The target is a DUF2794 domain-containing protein from Alphaproteobacteria.

Target sequence: MAENTHRITPPEPRIAFHKTELQPILDVYGRLVMAGKARDYAIGMHKDVAIFAIFRRHAENPTWRIEKQPHLANMQGQYVVYGQAGQVLRRGRELAQVLRVFDRSRFRVIE

Starting nanobody, numbered sequentially along the chain: EVQLVESGGGLVQPGGSLRLSCTTSTSVSSFLMVGWYRQAPGKQRELVASILMNGNKIYADSMKGRFTISRDNARNTVFLEMNNLTTEDTAVYYCNAHKLARSGGIEQYWGQGTQVTVSS

Predicted complex (target, then binder):
């Protein structure tokens, strides 16, 4: 990596969730907390992905990760939910549809 | 710096009502989520109710119908109206808010808490 001693190198762009994406995600998170299935979350912003990780306090790894992967937007879809073992629970182009993996009936079966 | 100040706690008889207030030092409408948690002695802190920026409200099932969360943007205040209180509602009640940072991360803020005591 070349160093520029007379300039500040601008930070690399990072993928983040927009406010309009975070609203339904936080709605899901709040409902999981109310159900006793989550207690905390962490958010990550990386070069190629934004991550919303949901934790049940008993595990070191997240119970769920909700990710935005923009490079897949025109292919299999940019939104994905991973389970605790890293398995894809749902992927798609529309966040609202992907988040339906947390619907009460489906959520209850997975629990 | 964001500050959350709770008020409205106190002693009340069973069946009584209280209204808690959480006043924010910045625009209350700018938070992604503002909510109320409570913690009784010997218990873990639990979420009671929350209101999202878009106005959606979330209540714990046991509080649904007894508790009402609302937001007054002009006063930078979120209220929790608590009705038909029982001794099981005795706890310290905390305001919690989530704010989107310029970096794209989320910052959480907590108030110092207000005591609610329900006893005859």
């Amino acid at each position: 990596m070349a160093e520029n001693t007379h300039r500040i190198t601008p930070p690399e762009p990072r993928i983040a969730f927009h406010k309009t994406e975070l609203q339904p995600i936080l709605d899901v998170y709040g409902r999981l907390v109310m159900a006793g299935k989550a207690r905390d979350y962490a958010i990550g912003m990386h070069k190629d992905v934004a991550i919303f990780a949901i934790f049940r306090r008993h595990a070191e790894n997240p119970t769920w990760r909700i990710e935005k992967q923009p490079h897949l937007a025109n292919m299999q879809g940019q939104y994905v939910v991973y389970g605790q073992a890293g398995q894809v629970l749902r992927r798609g182009r529309e966040l609202a549809q992907v988040l339906r993996v947390f619907d009460r009936s489906r959520f209850r079966v997975i629990e | 710096e964001v500050q959350l100040v709770e008020s409205g706690g106190g002693l009340v008889q069973p069946g009584g009502s209280l209204r808690l207030s959480c006043t924010t030092s910045t625009s209350v409408s700018s938070f992604l989520m503002v909510g109320w948690y409570r913690q009784a002695p010997g218990k873990q802190r639990e979420l009671v109710a929350s209101i999202l920026m878009n106005g959606n409200k979330i209540y714990a099932d046991s509080m649904k119908g007894r508790f009402t969360i609302s937001r007054d943007n002009a006063r930078n205040t979120v209220f929790l109206e608590m009705n038909n209180l029982t001794t099981e509602d005795t706890a310290v009640y905390y305001c919690n808010a989530h704010k989107l940072a310029r970096s794209g991360g989320i910052e959480q803020y907590w108030g110092q808490g207000t005591q609610v005591t329900v006893s005859s």

Every structure and binding outcome here is computed, and none has been measured.

## Step 1: positions 57 and 108

Putting leucine in place of Lys57 and arginine in place of Gln108 is predicted to benefit binding relative to the starting nanobody. In CDR3, Gln108 only grazes target Tyr41. Arginine lies against that residue, hydrogen-bonds to its backbone and forms a salt bridge with target Asp40. Leu57 in CDR2 just brushes target Met34, so arginine looks the likelier contributor, though neither is tested alone. Both changes carry forward.

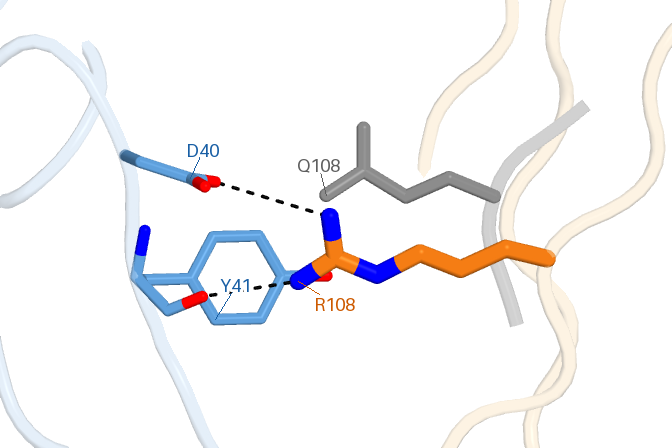
Arginine in place of Gln108 beside target Asp40 and Tyr41, with the old side chain gray, the new one orange and target residues blue. The close-ups each come from a single predicted structure, whose polar contacts are dashed; only those that persist from model to model count as bonds in the text.

## Step 2: positions 53 and 106

With phenylalanine in place of Met53 and asparagine in place of Ile106, predicted affinity declines from the best design so far. The CDR2 ring adds target Gln23 and Leu26 to methionine's contact with Lys19, but the polar Asn106 largely gives up packing against target Ile43. The pose also shifts, which obscures the cause. Neither change is kept.

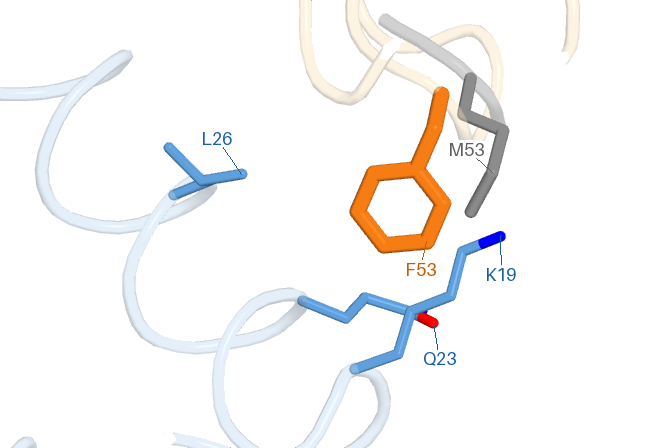
Phenylalanine in place of Met53, with target Lys19, Gln23 and Leu26.

## Step 3: positions 32, 52 and 106

Glutamate in place of Leu32, valine in place of Leu52 and tyrosine in place of Ile106 severely compromise modelled affinity. Both leucines had rested on target Leu26. The nanobody now docks differently, with Glu32 pairing with target Arg14, Val52 moving to target Ile43 and Met45, and Tyr106 meeting target Ala42 and Phe55. A charge may be unwelcome against the hydrophobic helix face. The set is dropped.

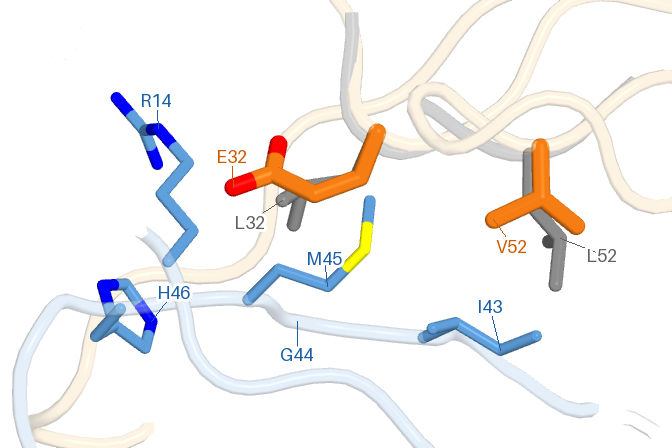
Glutamate in place of Leu32 and valine in place of Leu52 near target Arg14, Ile43 and Met45, with the old binder laid onto the new pose.

## Step 4: positions 33, 52 and 106

Isoleucine in place of both Met33 and Leu52, with asparagine in place of Ile106, is expected to help binding. Position 33 in CDR1 switches from target Leu26 to Tyr41, while Ile52 keeps the contacts with target Leu26 and Asp27. Binder Leu32 moves to target Leu22, and framework Tyr37 gains a hydrogen bond to target Asp40. A better fit along the target strand may outweigh Asn106's looser contact with target Ile43. All three carry forward.

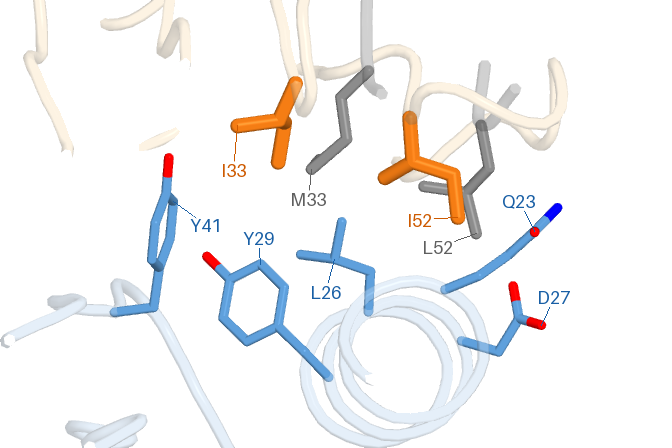
Isoleucine in place of Leu52 and Met33, with target Leu26, Asp27 and Tyr41.

## Step 5: positions 33, 53 and 104

For tyrosine in place of Ile33, aspartate in place of Met53 and tyrosine in place of Gly104, the affinity prediction is a steep decline. No reliable pose emerges, and the set is discarded. Tyr33 might crowd target Tyr41, and a short, charged aspartate seems a poor substitute for methionine against target Lys19, Leu22 and Gln23.

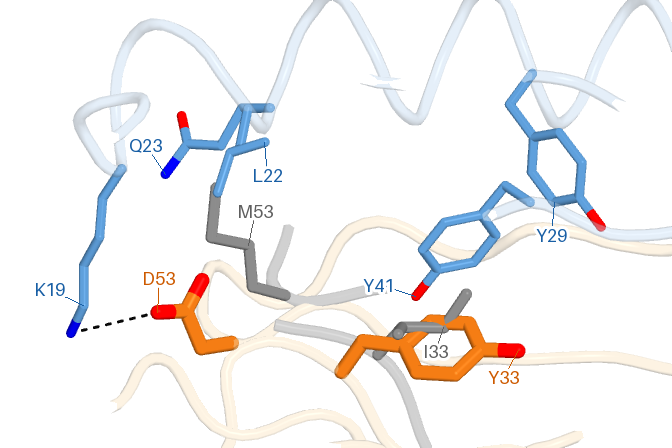
Aspartate in place of Met53 and tyrosine in place of Ile33, with target Lys19, Leu22, Gln23 and Tyr41.

## Step 6: positions 33, 52 and 106

Methionine in place of Ile33, leucine in place of Ile52 and serine in place of Asn106 sharply reduce computed affinity. Met33 still reaches target Tyr41, Leu52 keeps target Leu26 but loses Asp27, and serine, like asparagine, skims target Ile43. Elsewhere, binder Tyr37 and Arg108 stop packing against target Asp40 and Tyr41 respectively. These modest differences hardly explain so large a fall. The step 4 design stays.

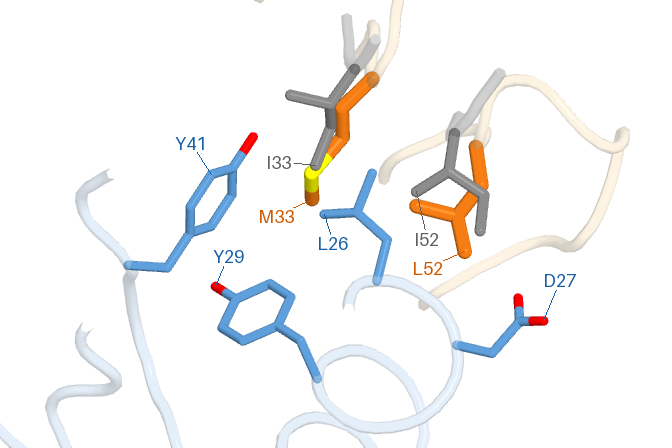
Methionine in place of Ile33 and leucine in place of Ile52, with target Leu26, Asp27, Tyr29 and Tyr41.

## Step 7: positions 54, 100 and 106

Glycine in place of Asn54, with arginine in place of both Leu100 and Asn106, is predicted to be roughly neutral for binding. Glycine gives up a hydrogen bond to target Asp27, Arg100 gains one to the backbone of target Phe17, and Arg106 finds no lasting partner. Gains and losses may cancel, and the changes are not kept.

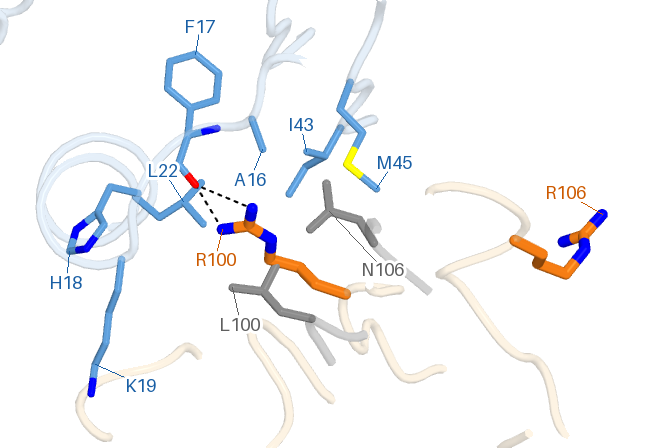
Arginine in place of Leu100 and Asn106, with target Phe17, Lys19 and Ile43.

## Step 8: positions 32, 53 and 57

With glycine in place of both Leu32 and Leu57, and valine in place of Met53, predicted affinity falls far below the best design so far. The variant cannot be placed with confidence and is dropped. Leu32 and Met53 had both covered target Leu22, so shrinking them probably strips hydrophobic contact from the helix. The glycines may also loosen the loops.

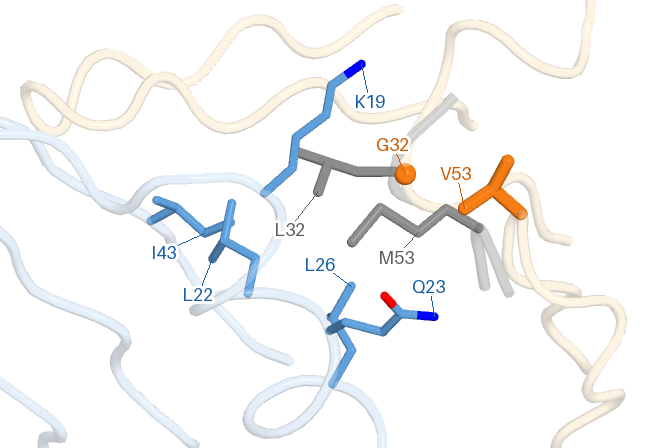
Valine in place of Met53 and glycine in place of Leu32, laid onto the earlier pose beside target Lys19, Leu22 and Gln23.

## Step 9: positions 59 and 98

Glutamate in place of Tyr59 and valine in place of His98 greatly weaken modelled binding. The docking becomes uncertain, and neither is kept. His98 had hydrogen-bonded to target Tyr41 while lying against it and Ile43, and valine's side chain cannot make that bond. Glu59 would also put a charge near the target's nonpolar Val33 and Met34, so either change could be responsible.

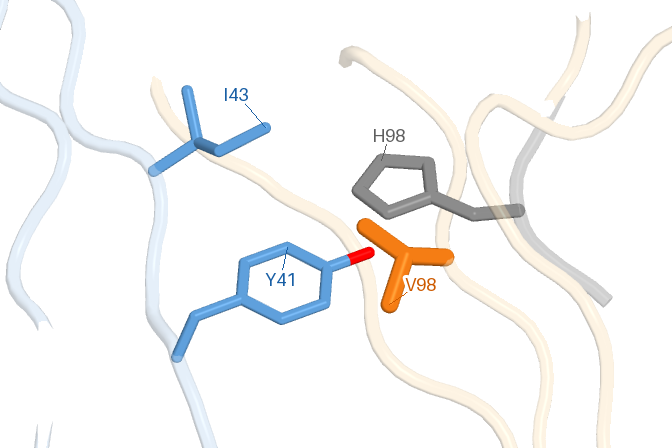
Valine in place of His98, with target Tyr41 and Ile43.

## Step 10: positions 54 and 100

Glutamine in place of Asn54 and serine in place of Leu100 are expected to be strongly detrimental to binding. There is no dependable pose, and the pair is dropped. Asn54 had bonded to target Asp27 and Leu100 only brushed target Lys19. Since step 7 replaces both at little cost, the old contacts don't explain this result.

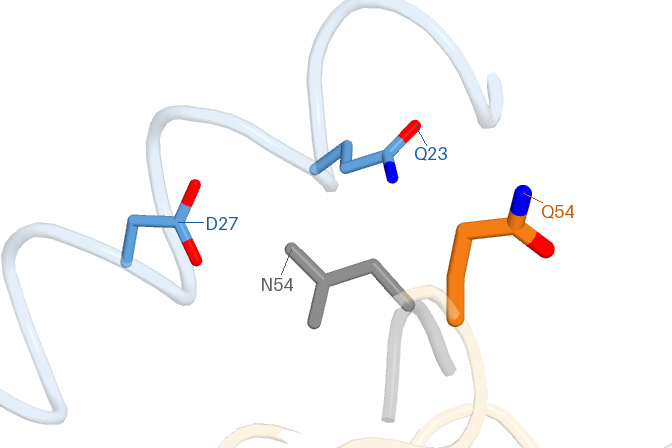
Glutamine in place of Asn54, laid onto the earlier pose beside target Gln23 and Asp27.

## Step 11: positions 58, 100 and 108

For phenylalanine in place of Ile58, alanine in place of Leu100 and lysine in place of Arg108, computed affinity shows a large decline. The pose shifts, with position 58 trading target Tyr29 and Val33 for Arg31 and Met34, and Ala100 making no steady contact. Lysine keeps the salt bridge to target Asp40 but loses arginine's hold on Tyr41, suggesting that charge is only part of the job. Binder Tyr37 also leaves target Asp40. Nothing carries forward.

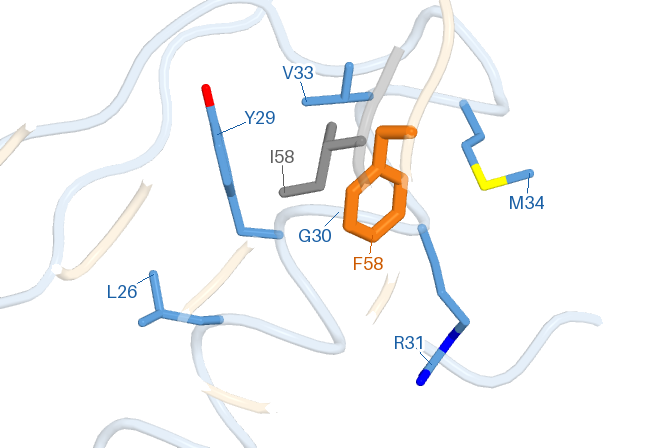
Phenylalanine in place of Ile58, with target Tyr29, Gly30, Arg31, Val33 and Met34.

## Step 12: positions 53, 101 and 105

Phenylalanine in place of Met53, aspartate in place of Ala101 and alanine in place of Gly105 boost predicted affinity. Phe53 keeps target Lys19 and Gln23 and exchanges Leu22 for Leu26. Asp101 and Ala105 only graze target Met45, but binder Leu100 now settles on target Ile43 and Met45, perhaps because CDR3 is reshaped. Binder Leu32 regains target Leu26, while Asn54 loses its bond to target Asp27.

All three carry forward. Phe53 and Asn106 also appear together in the step 2 decline, so their value seems to depend on the surrounding residues.

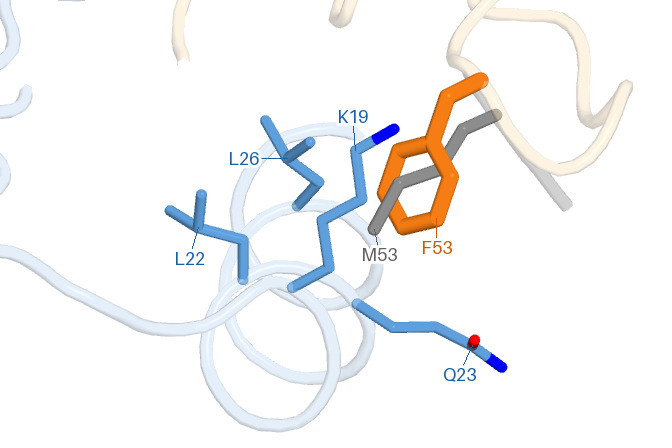
Phenylalanine in place of Met53, with target Lys19, Leu22, Gln23 and Leu26.

## Step 13: positions 58 and 103

Phenylalanine in place of Ile58 and valine in place of Ser103 are modelled as about neutral for binding, relative to the best design so far. The ring retains target Tyr29, Gly30 and Val33 and adds Met34, while Val103 has no stable partner. Binder Arg102 no longer sits near the like charge of target Lys68, without evident benefit. Isoleucine apparently covers this helix patch well enough, and the step 12 design stays.

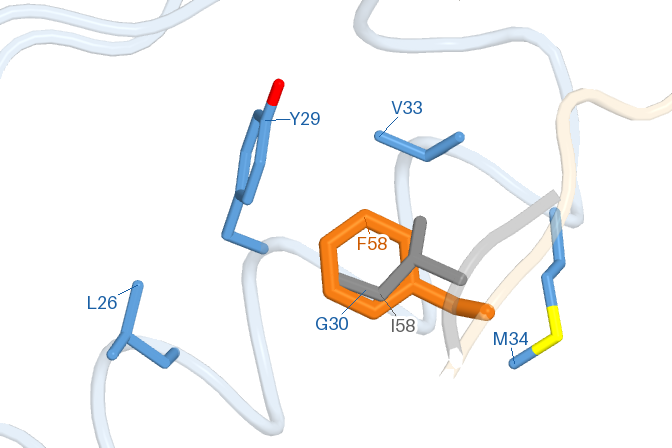
Phenylalanine in place of Ile58, with target Tyr29, Gly30, Val33 and Met34.

## Step 14: positions 52 and 108

With leucine in place of Ile52 and glutamine in place of Arg108, expected affinity drops steeply. Both restore starting residues, yet no trustworthy pose results. Neutral glutamine cannot form the salt bridge to target Asp40, a plausible cause, though altered branching at position 52 against target Leu26 may matter too. Both are discarded.

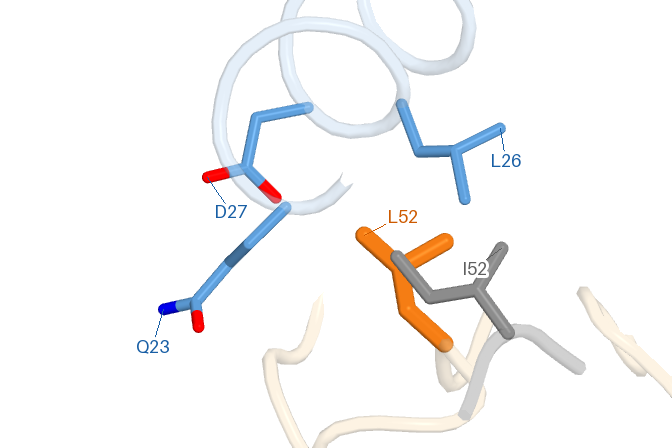
Leucine in place of Ile52, with target Gln23, Leu26 and Asp27.

## Step 15: positions 58, 98 and 104

Phenylalanine in place of Ile58, tryptophan in place of His98 and lysine in place of Gly104 badly compromise predicted affinity. Tryptophan reaches further, to target Leu22 and Phe52, but loses the hydrogen bond to target Tyr41. Phe58 slips off target Tyr29 and Val33, and Lys104 just brushes target Arg14. As Phe58 is tolerated in step 13, suspicion leans toward the CDR3 changes. None is kept.

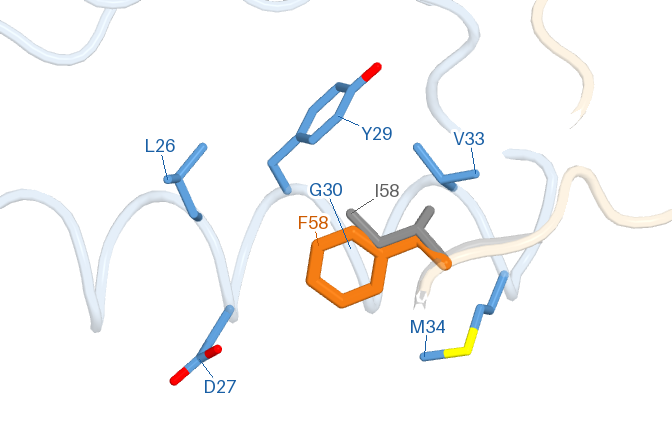
Phenylalanine in place of Ile58, with target Tyr29, Gly30, Val33 and Met34.

## Step 16: positions 53 and 106

Leucine in place of Phe53 and tyrosine in place of Asn106 are predicted to hurt binding. Leucine falls short of target Leu26. In the best design so far, Asn106 hydrogen-bonds to the backbone of target Ile43. Tyrosine bonds to the backbone of target Phe17 instead and spreads over Ala16, Leu22, Ile43 and Met45. Binder Leu100 loses those last two, so the ring may simply displace useful packing. The pair is dropped.

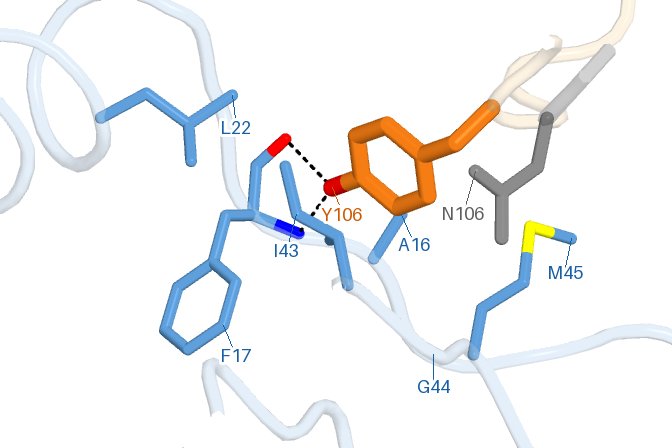
Tyrosine in place of Asn106, with target Phe17, Leu22, Ile43 and Met45.

## Step 17: positions 53, 58 and 106

For methionine in place of Phe53, valine in place of Ile58 and threonine in place of Asn106, the prediction is a large loss of affinity. The pose shifts: Met53 lands on target Met45, Val58 loses steady contact, and Thr106 lacks the bond to target Ile43. Binder Leu32 and Ile52 both leave target Leu26. The smaller CDR2 side chains may no longer hold the helix, and the set is rejected.

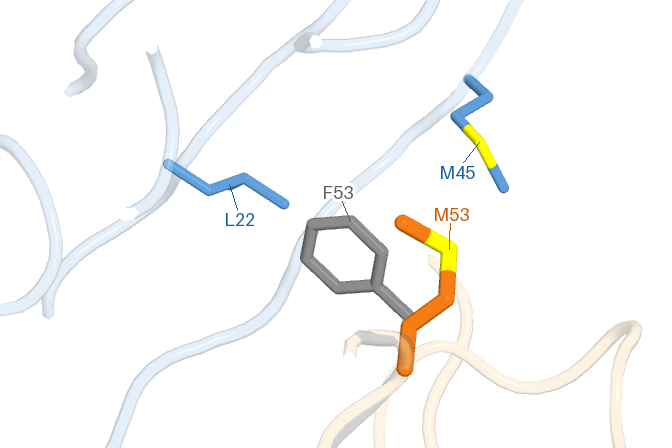
Methionine in place of Phe53 near target Leu22 and Met45, with the old binder laid onto the new pose.

## Step 18: positions 33, 106 and 108

Methionine in place of Ile33, serine in place of Asn106 and glutamate in place of Arg108 drastically lower computed affinity. No convincing pose remains, and none is kept. Glutamate would probably repel target Asp40, but the other changes also alter contacts with that strand, at Tyr41 and Ile43, and both feature in the step 6 decline.

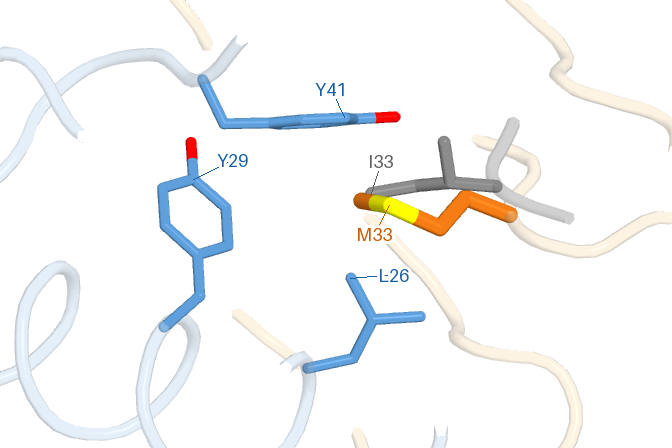
Methionine in place of Ile33, with target Leu26, Tyr29 and Tyr41.

## What the target wants

The best design overall comes from step 12 and includes the changes from steps 1 and 4. It is predicted to bind far better than the start, with a confidently modelled interface.

Final sequence: EVQLVESGGGLVQPGGSLRLSCTTSTSVSSFLIVGWYRQAPGKQRELVASIIFNGNLIYADSMKGRFTISRDNARNTVFLEMNNLTTEDTAVYYCNAHKLDRSGANERYWGQGTQVTVSS

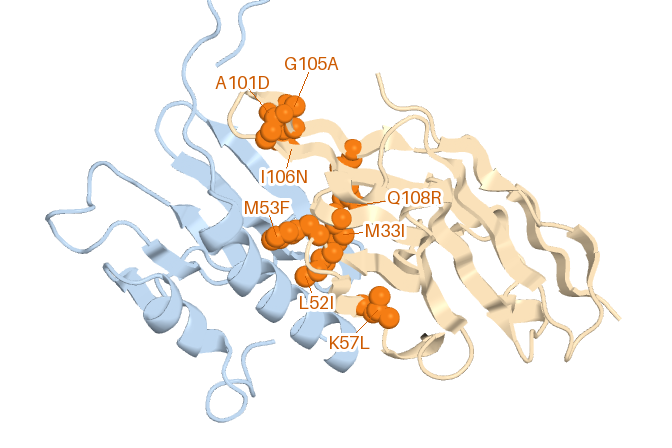
The final complex, with the target pale blue, the binder pale orange and side chains that differ from the start as orange spheres.

The predictions favor hydrophobic cover for the target helix. Binder Leu32, Ile52 and Phe53 gather around target Leu26, and Ile58 lies over target Tyr29, Gly30 and Val33, where phenylalanine can also fit. Binder Asn56 adds a hydrogen bond to target Asp27.

Along the target strand, they favor side chains that both pack and hydrogen-bond. Binder Arg108 engages target Asp40 and Tyr41, supported by Tyr37 and His98, while Asn106 bonds to the backbone of target Ile43. Binder Ile33 and Leu100 supply nonpolar contact with target Tyr41, Ile43 and Met45.

Because every step combines changes, the warnings for single positions are inferences. The predictions disfavor acidic or much smaller residues at binder positions 32 and 53, replacing His98, and replacing Arg108, even with lysine. They also give little reason to add bulk at 98 or 106, where larger rings touch more of the target but give up the hydrogen bonds to its strand.